User: The target is a universal stress protein from a Candidatus Bathyarchaeota archaeon.

Target sequence: MKPLHKGARILIPISNFIDREKVAKALDAVSTPETHSIVLLHVIEAPSLTSPVDASYFKGEVEAAAGKLEGIAEWIRRQGYKVEVKVLVARDVAEGIVEESNRGGYRIILMMKRRIRGGLSKLLHRSVSEKVIRSTKAMVLTFLVEHERKLQK

Starting binder: MVKLLKREKDEDGIYIQIFQLEEDEYAIVSFRPADEDEDEDDEDALPFPRFRKEGDRIVLIFAETEEELDQ

Predicted complex (target, then binder):
């Protein structure tokens, strides 16, 4: 008999800024603090990256990104979750997500994307999600969030 | 009310499902069911994710068969 939760962790790739409340809502839909621990991941794109030695060149950027992610992690920890922050350097975002997904034993990759004019079909053809879906054993769950939130007076 | 708007299975066996969670909220779920070529290992691959509204929360649950998604 195989365990029902083959990976005990959820991977949440974070691009530049994401609404913290939307992240927490999405996470609440798929997990509880007792069920999974959380890894927040940011991928720094370095298209010219050719070797692991080049990755050390980005040490300052990695530290800065980790600091920003820690703010989001604190917000999620207030919901009761155990949260880890990771920053990777990769040739593109999808490659970094796949690399972490395959080494970390994740059950779910939880992605947040802006809703874009052009409908849902254009989102299905976005290259990042396609590469991730085809290269991971984890379930990929993408929430489409309302981008514009205007103040109403 | 949660609606399944679309379910596709490509030739590689990857399922893509689109759900409407609220009037302006959507989720796309992509998953790879257990490969039949893994020879009766009968991995405990969860069969089919769907969303269900429980009070004010929307939660992810798993059906054991594709038919159970429509119940």

Expert: All structures and binding outcomes here are computed estimates, and none has been measured.

User: With S30->N in the binder, what outcome for binding would you anticipate?

Expert: A predicted improvement, so this becomes the running best. Like serine, asparagine in the third strand rests against target I133 and makes a backbone hydrogen bond with target V140. Elsewhere, binder E64 gains a salt bridge to target K2, while binder L46 leaves target R107. The unchanged local contacts don't explain the gain.

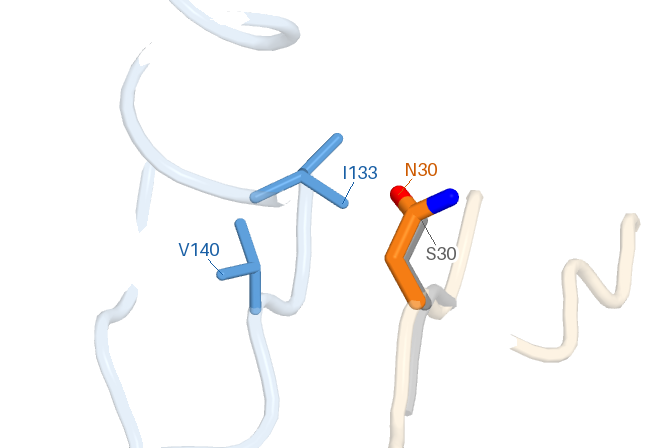
S30->N beside target I133 and V140, with the old side chain gray, the new one orange and target residues blue. Dashes in these pictures mark polar contacts in a single prediction; the text follows the consensus of the predictions, so the two can differ.

User: Is V29->P/E64->R/E68->D bad news for binding?

Expert: Yes, very bad news in the prediction. Position 29 moves from target M139 to L141, R64 loses the salt bridge to target K2, and D68 lets go of target M1. The binder shifts, breaking its R57 salt bridge to target D28. Proline lacks a backbone NH and may distort the third strand, though the mutations share the blame.

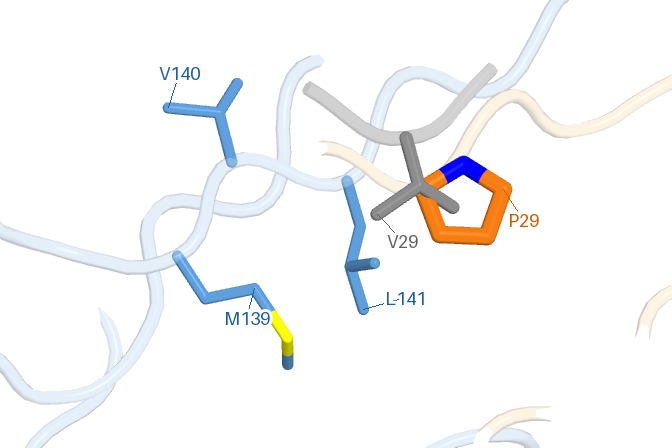
V29->P near target M139, V140 and L141.

User: Is D12->E/I28->D/V59->A a gain or a loss?

Expert: A large predicted loss, with no reliable binding arrangement. In the running best, binder D12 pairs with target R134, and binder V59 only grazes the target. Binder I28 hydrogen-bonds to target T142 through its backbone and lies against target L144. Putting a charge against that leucine is the likeliest problem, although it isn't isolated.

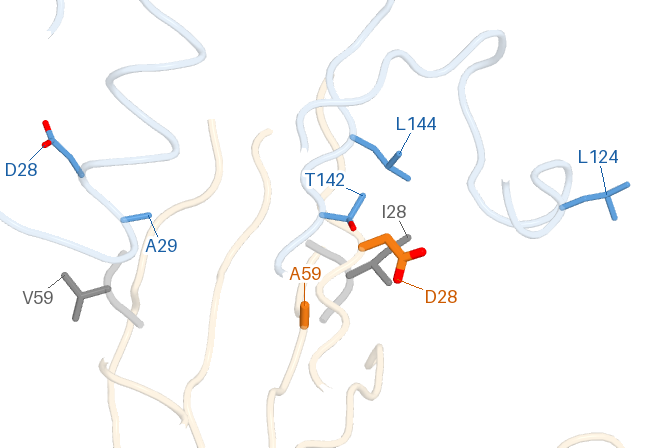
I28->D and V59->A with target D28, A29, L124, T142 and L144.

User: How does F62->W alter the way the binder recognises the target?

Expert: Predicted recognition is about unchanged, and the running best stays. In the fifth strand, F62 touches target P3, L4 and M139 and makes a backbone hydrogen bond with target K2. Tryptophan keeps only M139, which suggests that a larger ring is tolerated but adds nothing.

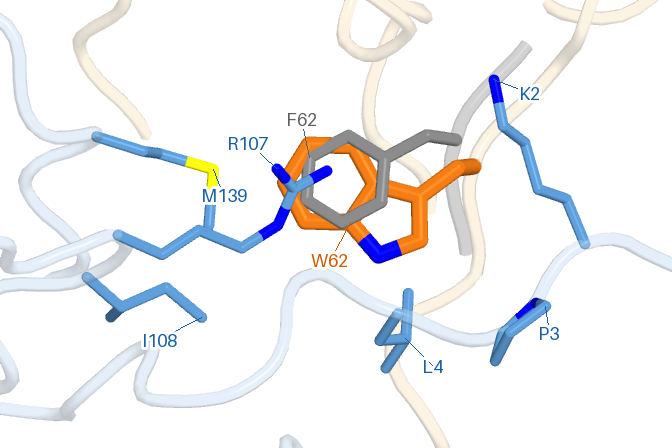
F62->W among target K2, P3, L4, R107, I108 and M139.

User: What happens to binding when the binder carries I18->A/D24->E/P49->I?

Expert: Predicted binding deteriorates sharply. Shortening I18 in the second strand removes its contact with target L124, and replacing P49 in the fourth removes one with target M139. E24 keeps the salt bridge to target R115 but remains near the like-charged target E146. Losing two hydrophobic contacts together may account for the drop.

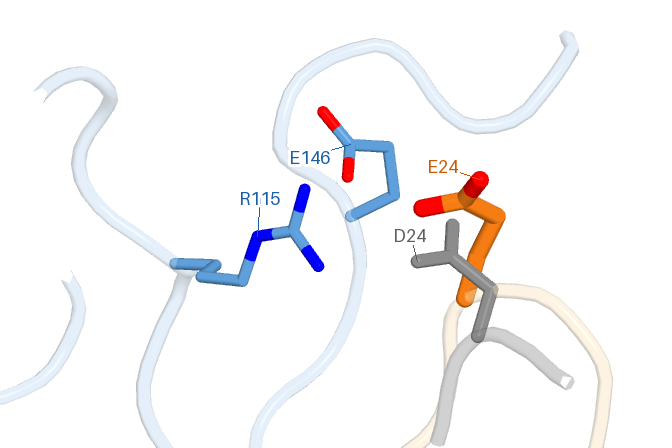
D24->E with target R115 and E146.

User: What would you anticipate from E25->Q/F51->E/R57->V/L60->I?

Expert: A steep predicted decline, and the binder has no dependable placement. The mutations remove the charges that pair binder E25 with target K25 and binder R57 with target D28. They also put an acid where binder F51 covers the hydrophobic target L141 and F143, and reshape binder L60, which meets target V30 and M139. Any of these could contribute.

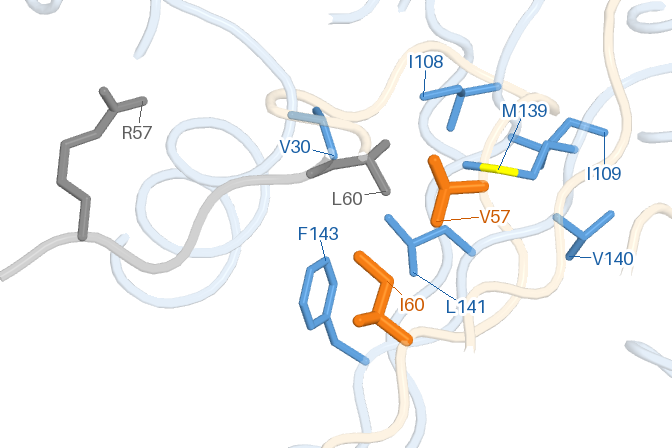
L60->I and R57->V, overlaid on the earlier design's pose, near target V30, I108, M139, L141 and F143.

User: Is E68->D on its own bad news?

Expert: No, it is predicted to be neither good nor bad, so the running best stands. In the binder's helix, E68 touches target M1 and hydrogen-bonds to its backbone, while the shorter aspartate makes no lasting contact. That link seems dispensable, pointing to V29->P or E64->R as the trouble in the earlier combination.

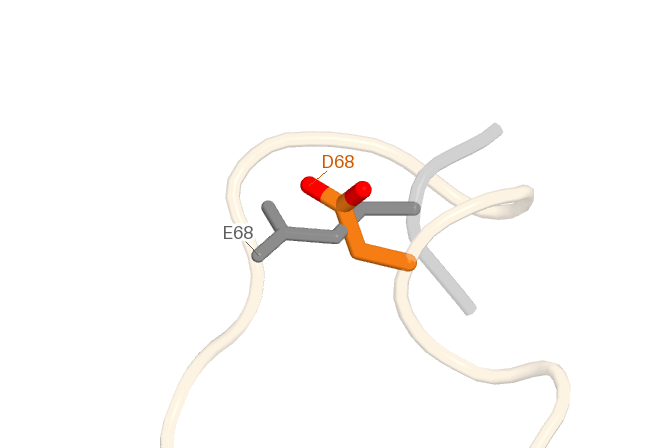
E68->D, with the old binder overlaid on the new pose and no target residue near enough to draw.

User: Is Y26->D/A27->N/I28->Q a gain or a loss?

Expert: A heavy predicted loss, with no convincing complex. This stretch of the binder's third strand pairs with the target's backbone at T142 and L144, and its side chains cover target L120, F143 and L144. Three polar replacements probably suit that oily surface poorly, even though their backbones could make the same bonds.

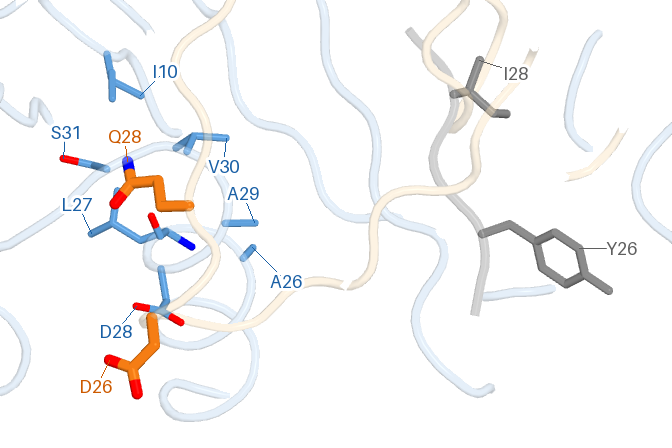
Y26->D and I28->Q, overlaid on the earlier design's pose, with target I10, A26, L27, D28, A29 and V30.

User: How does Y26->N/V29->L/D44->M/F62->Y alter recognition?

Expert: Recognition worsens in the model. N26 keeps the backbone bond to target L144 and hydrogen-bonds to target R115, but loses the ring's contact with target L120. L29 adds a contact with target L141. However, M44 gives up hydrogen bonds to target H5 and R107, and Y62 leaves target K2, P3 and L4. The losses seem to outweigh the additions.

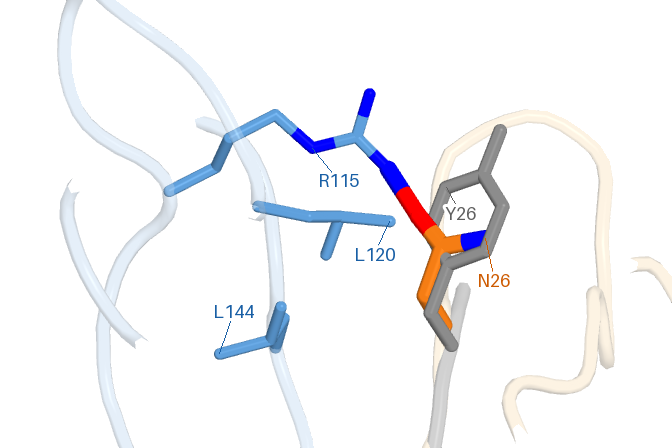
Y26->N with target R115, L120 and L144.

User: What happens to binding with M1->G/V29->A/D41->K?

Expert: Binding is predicted to improve, making this the running best. Binder positions 1 and 41 lie in loops and have no stable target contact before or after. A29 touches target M139 as valine does, so a methyl group seems enough there. The contacts don't reveal which mutation helps, or why.

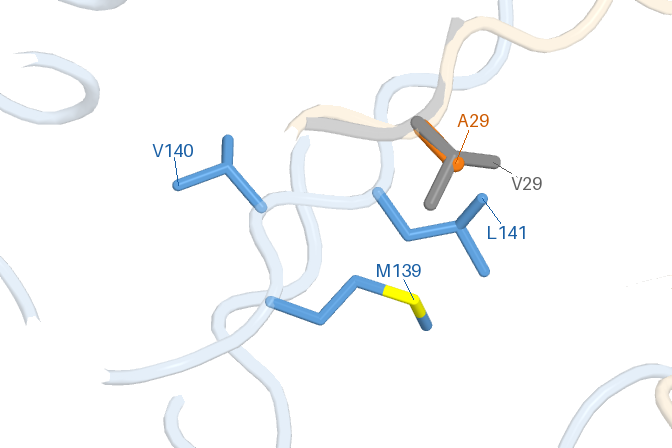
V29->A beside target M139, V140 and L141.

User: What would you anticipate from E64->Q?

Expert: Essentially no predicted change, and it isn't kept. In the current running best, this loop glutamate only brushes target K2, and glutamine does likewise. With no firm salt bridge to lose, the charge appears to matter little.

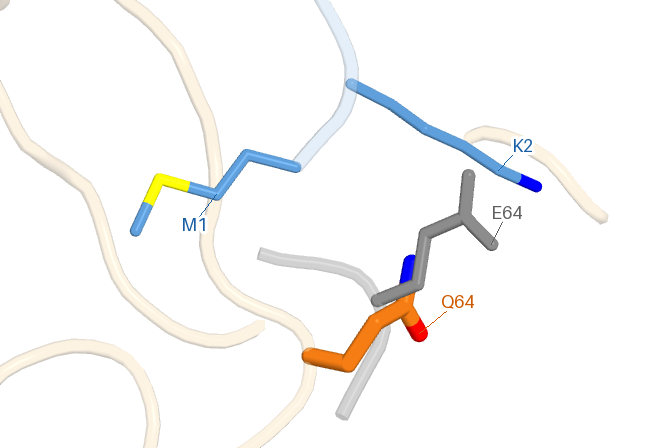
E64->Q near target M1 and K2.

User: Is P49->G bad news?

Expert: Yes, the predicted penalty is large. The proline ring sits against target M139, and glycine has no side chain to replace it. Binder E68 also loses target M1, while binder E25 gains a salt bridge to target K22. Proline may supply both a nonpolar surface and a stiff backbone, and glycine offers neither.

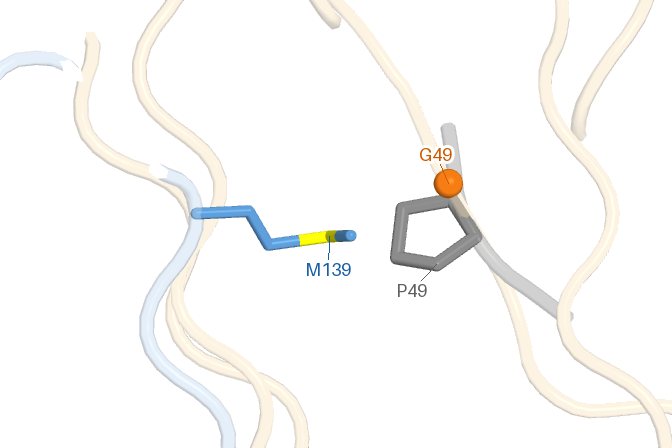
P49->G beside target M139.

User: Is D44->E a gain or a loss?

Expert: Seemingly neither; the prediction is a wash, and the running best holds. The longer acid still touches target H5 but drops the backbone hydrogen bond to target R107. That bond from the binder's loop seems to count for little.

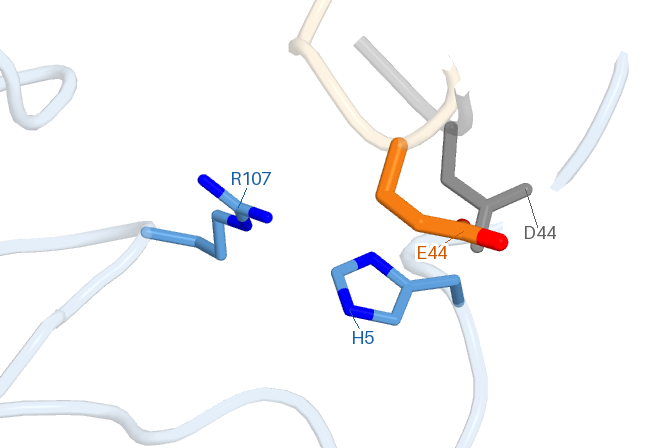
D44->E with target H5 and R107.

User: How does P49->N alter recognition?

Expert: Predicted recognition worsens, though less than with glycine. Asparagine only skims target M139, and binder R57 and E68 lose some contact with target D28 and M1, respectively. A polar amide seems a poor substitute for proline's ring against methionine.

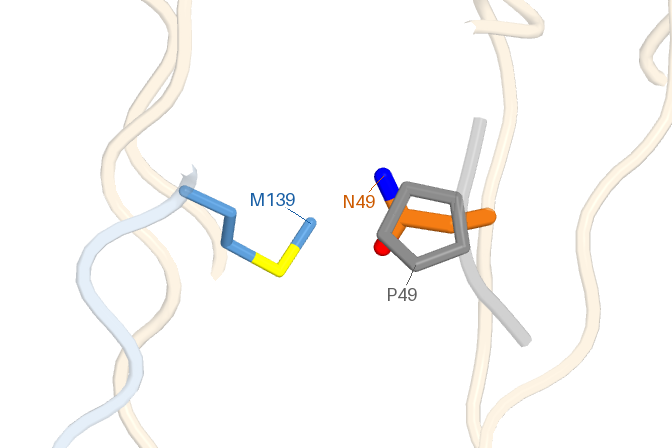
P49->N beside target M139.

User: What happens to binding with I16->T/Q17->M/E22->G/D44->E?

Expert: Modelled binding improves, and this becomes the running best. In the second strand, position 16 only grazes target L124 either way, while 17 and 22 make no persistent target contact. E44 again keeps target H5 and loses the R107 bond. Since D44->E alone is neutral, the other mutations probably contribute, but the contacts don't show how.

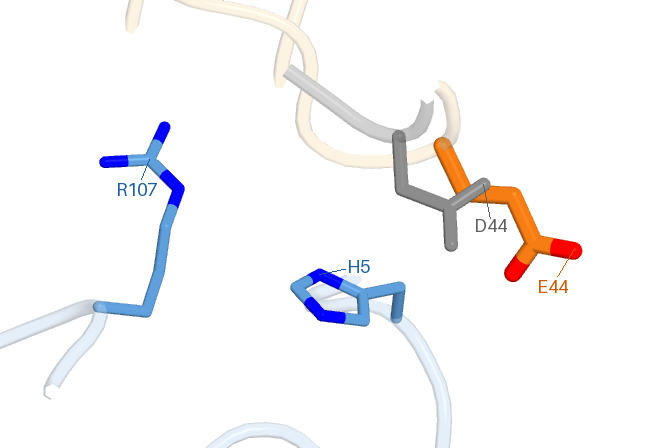
D44->E near target H5 and R107.

User: What would you anticipate from D12->Y/I28->S/E44->H/F62->I?

Expert: A large predicted decline. Binder positions 12 and 10 both lose salt bridges to target R134, and H44 leaves target H5. S28 keeps its backbone bond to target T142 but no longer covers target L123 and L144. I62 retains target L4 while losing K2, R107 and M139. So much changes that no single cause stands out.

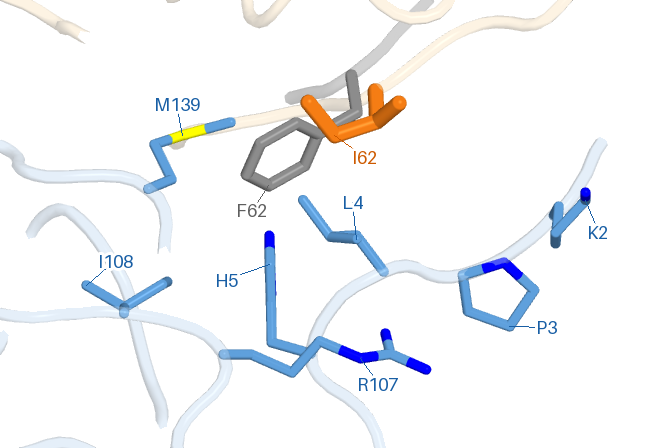
F62->I among target K2, P3, L4, H5, R107, I108 and M139.

User: Is E68->V bad news?

Expert: Yes, predicted binding is worse. E68 makes only a glancing contact with target M1 by now, and valine makes none. Binder L46, R50 and I61 also lose contacts with the target's first two residues. Aspartate is tolerated in an earlier design without touching M1, so the cause may be the lost charge or valine's poor fit in a helix.

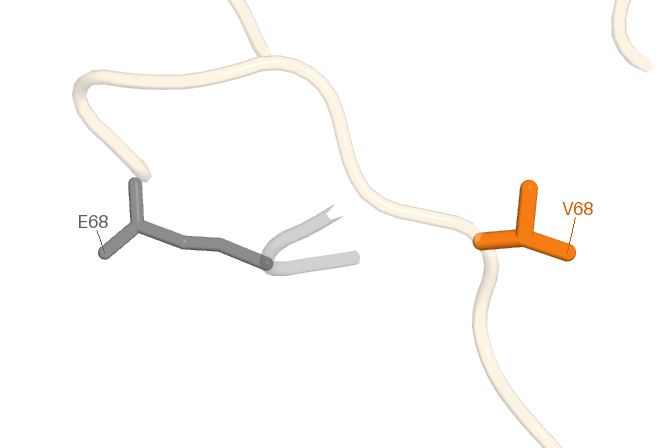
E68->V, with the old binder overlaid on the new pose and no target residue near enough to draw.

User: Is D24->Y/P49->R/A63->G a gain or a loss?

Expert: A large loss, as predicted by the model. Y24 keeps the backbone bond to target E146 and removes a like-charge pairing, and R49 still reaches target M139. G63 loses target M1, and binder E44, L46 and R50 lose target H5, K2 and M1, respectively. A looser hold on the target's N-terminus may be responsible, as may the loss of proline's rigidity.

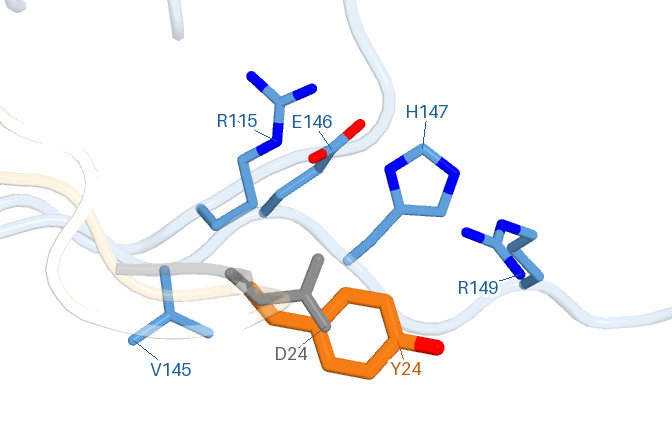
D24->Y with target R115, V145, E146, H147 and R149.

User: Which design is best overall, and what does this target want from a binder?

Expert: The best combines S30->N, M1->G/V29->A/D41->K and I16->T/Q17->M/E22->G/D44->E. It is predicted to bind far better than the starting binder, with a confidently modelled interface.

Final binder: GVKLLKREKDEDGIYTMIFQLGEDEYAIANFRPADEDEDEKDEEALPFPRFRKEGDRIVLIFAETEEELDQ

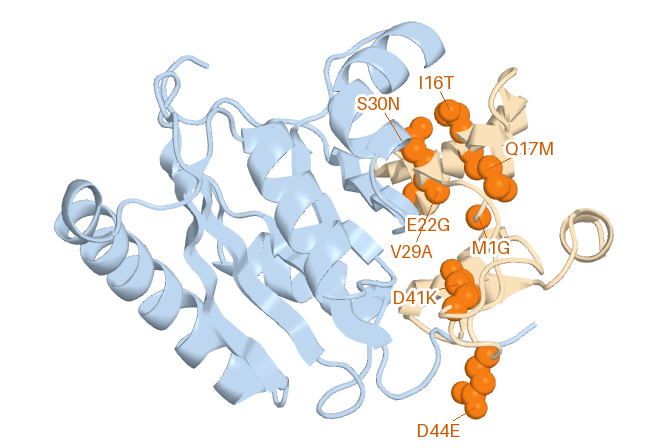
The whole final complex, with the target pale blue, the binder pale orange and side chains that differ from the start as orange spheres.

The predictions favor a binder strand that pairs with the target's own, through backbone bonds from binder positions 26, 28 and 30 to target L144, T142 and V140. They favor an aromatic side chain at 26 and a hydrophobic one at 28, covering target L123 and L144. Alanine suffices at 29, and asparagine suits 30, where it hydrogen-bonds to target S127 in the final model.

Around that strand, the favored design keeps binder I18 on target L120 and L124, and binder F51 on target L141 and F143. Target M139 is met by proline at binder position 49 and a large aromatic, phenylalanine or tryptophan, at 62. Complementary charges complete the interface: binder D10 and D12 with target R134, binder E25 with target K25, and binder R57 with target D28.

The clearest things to avoid are replacing binder P49 with glycine or asparagine and putting valine at 68. Proline at 29, polar side chains at 26 to 28 or 51, and removal of the salt bridges also accompany weaker predicted binding, though that evidence comes only from combined mutations.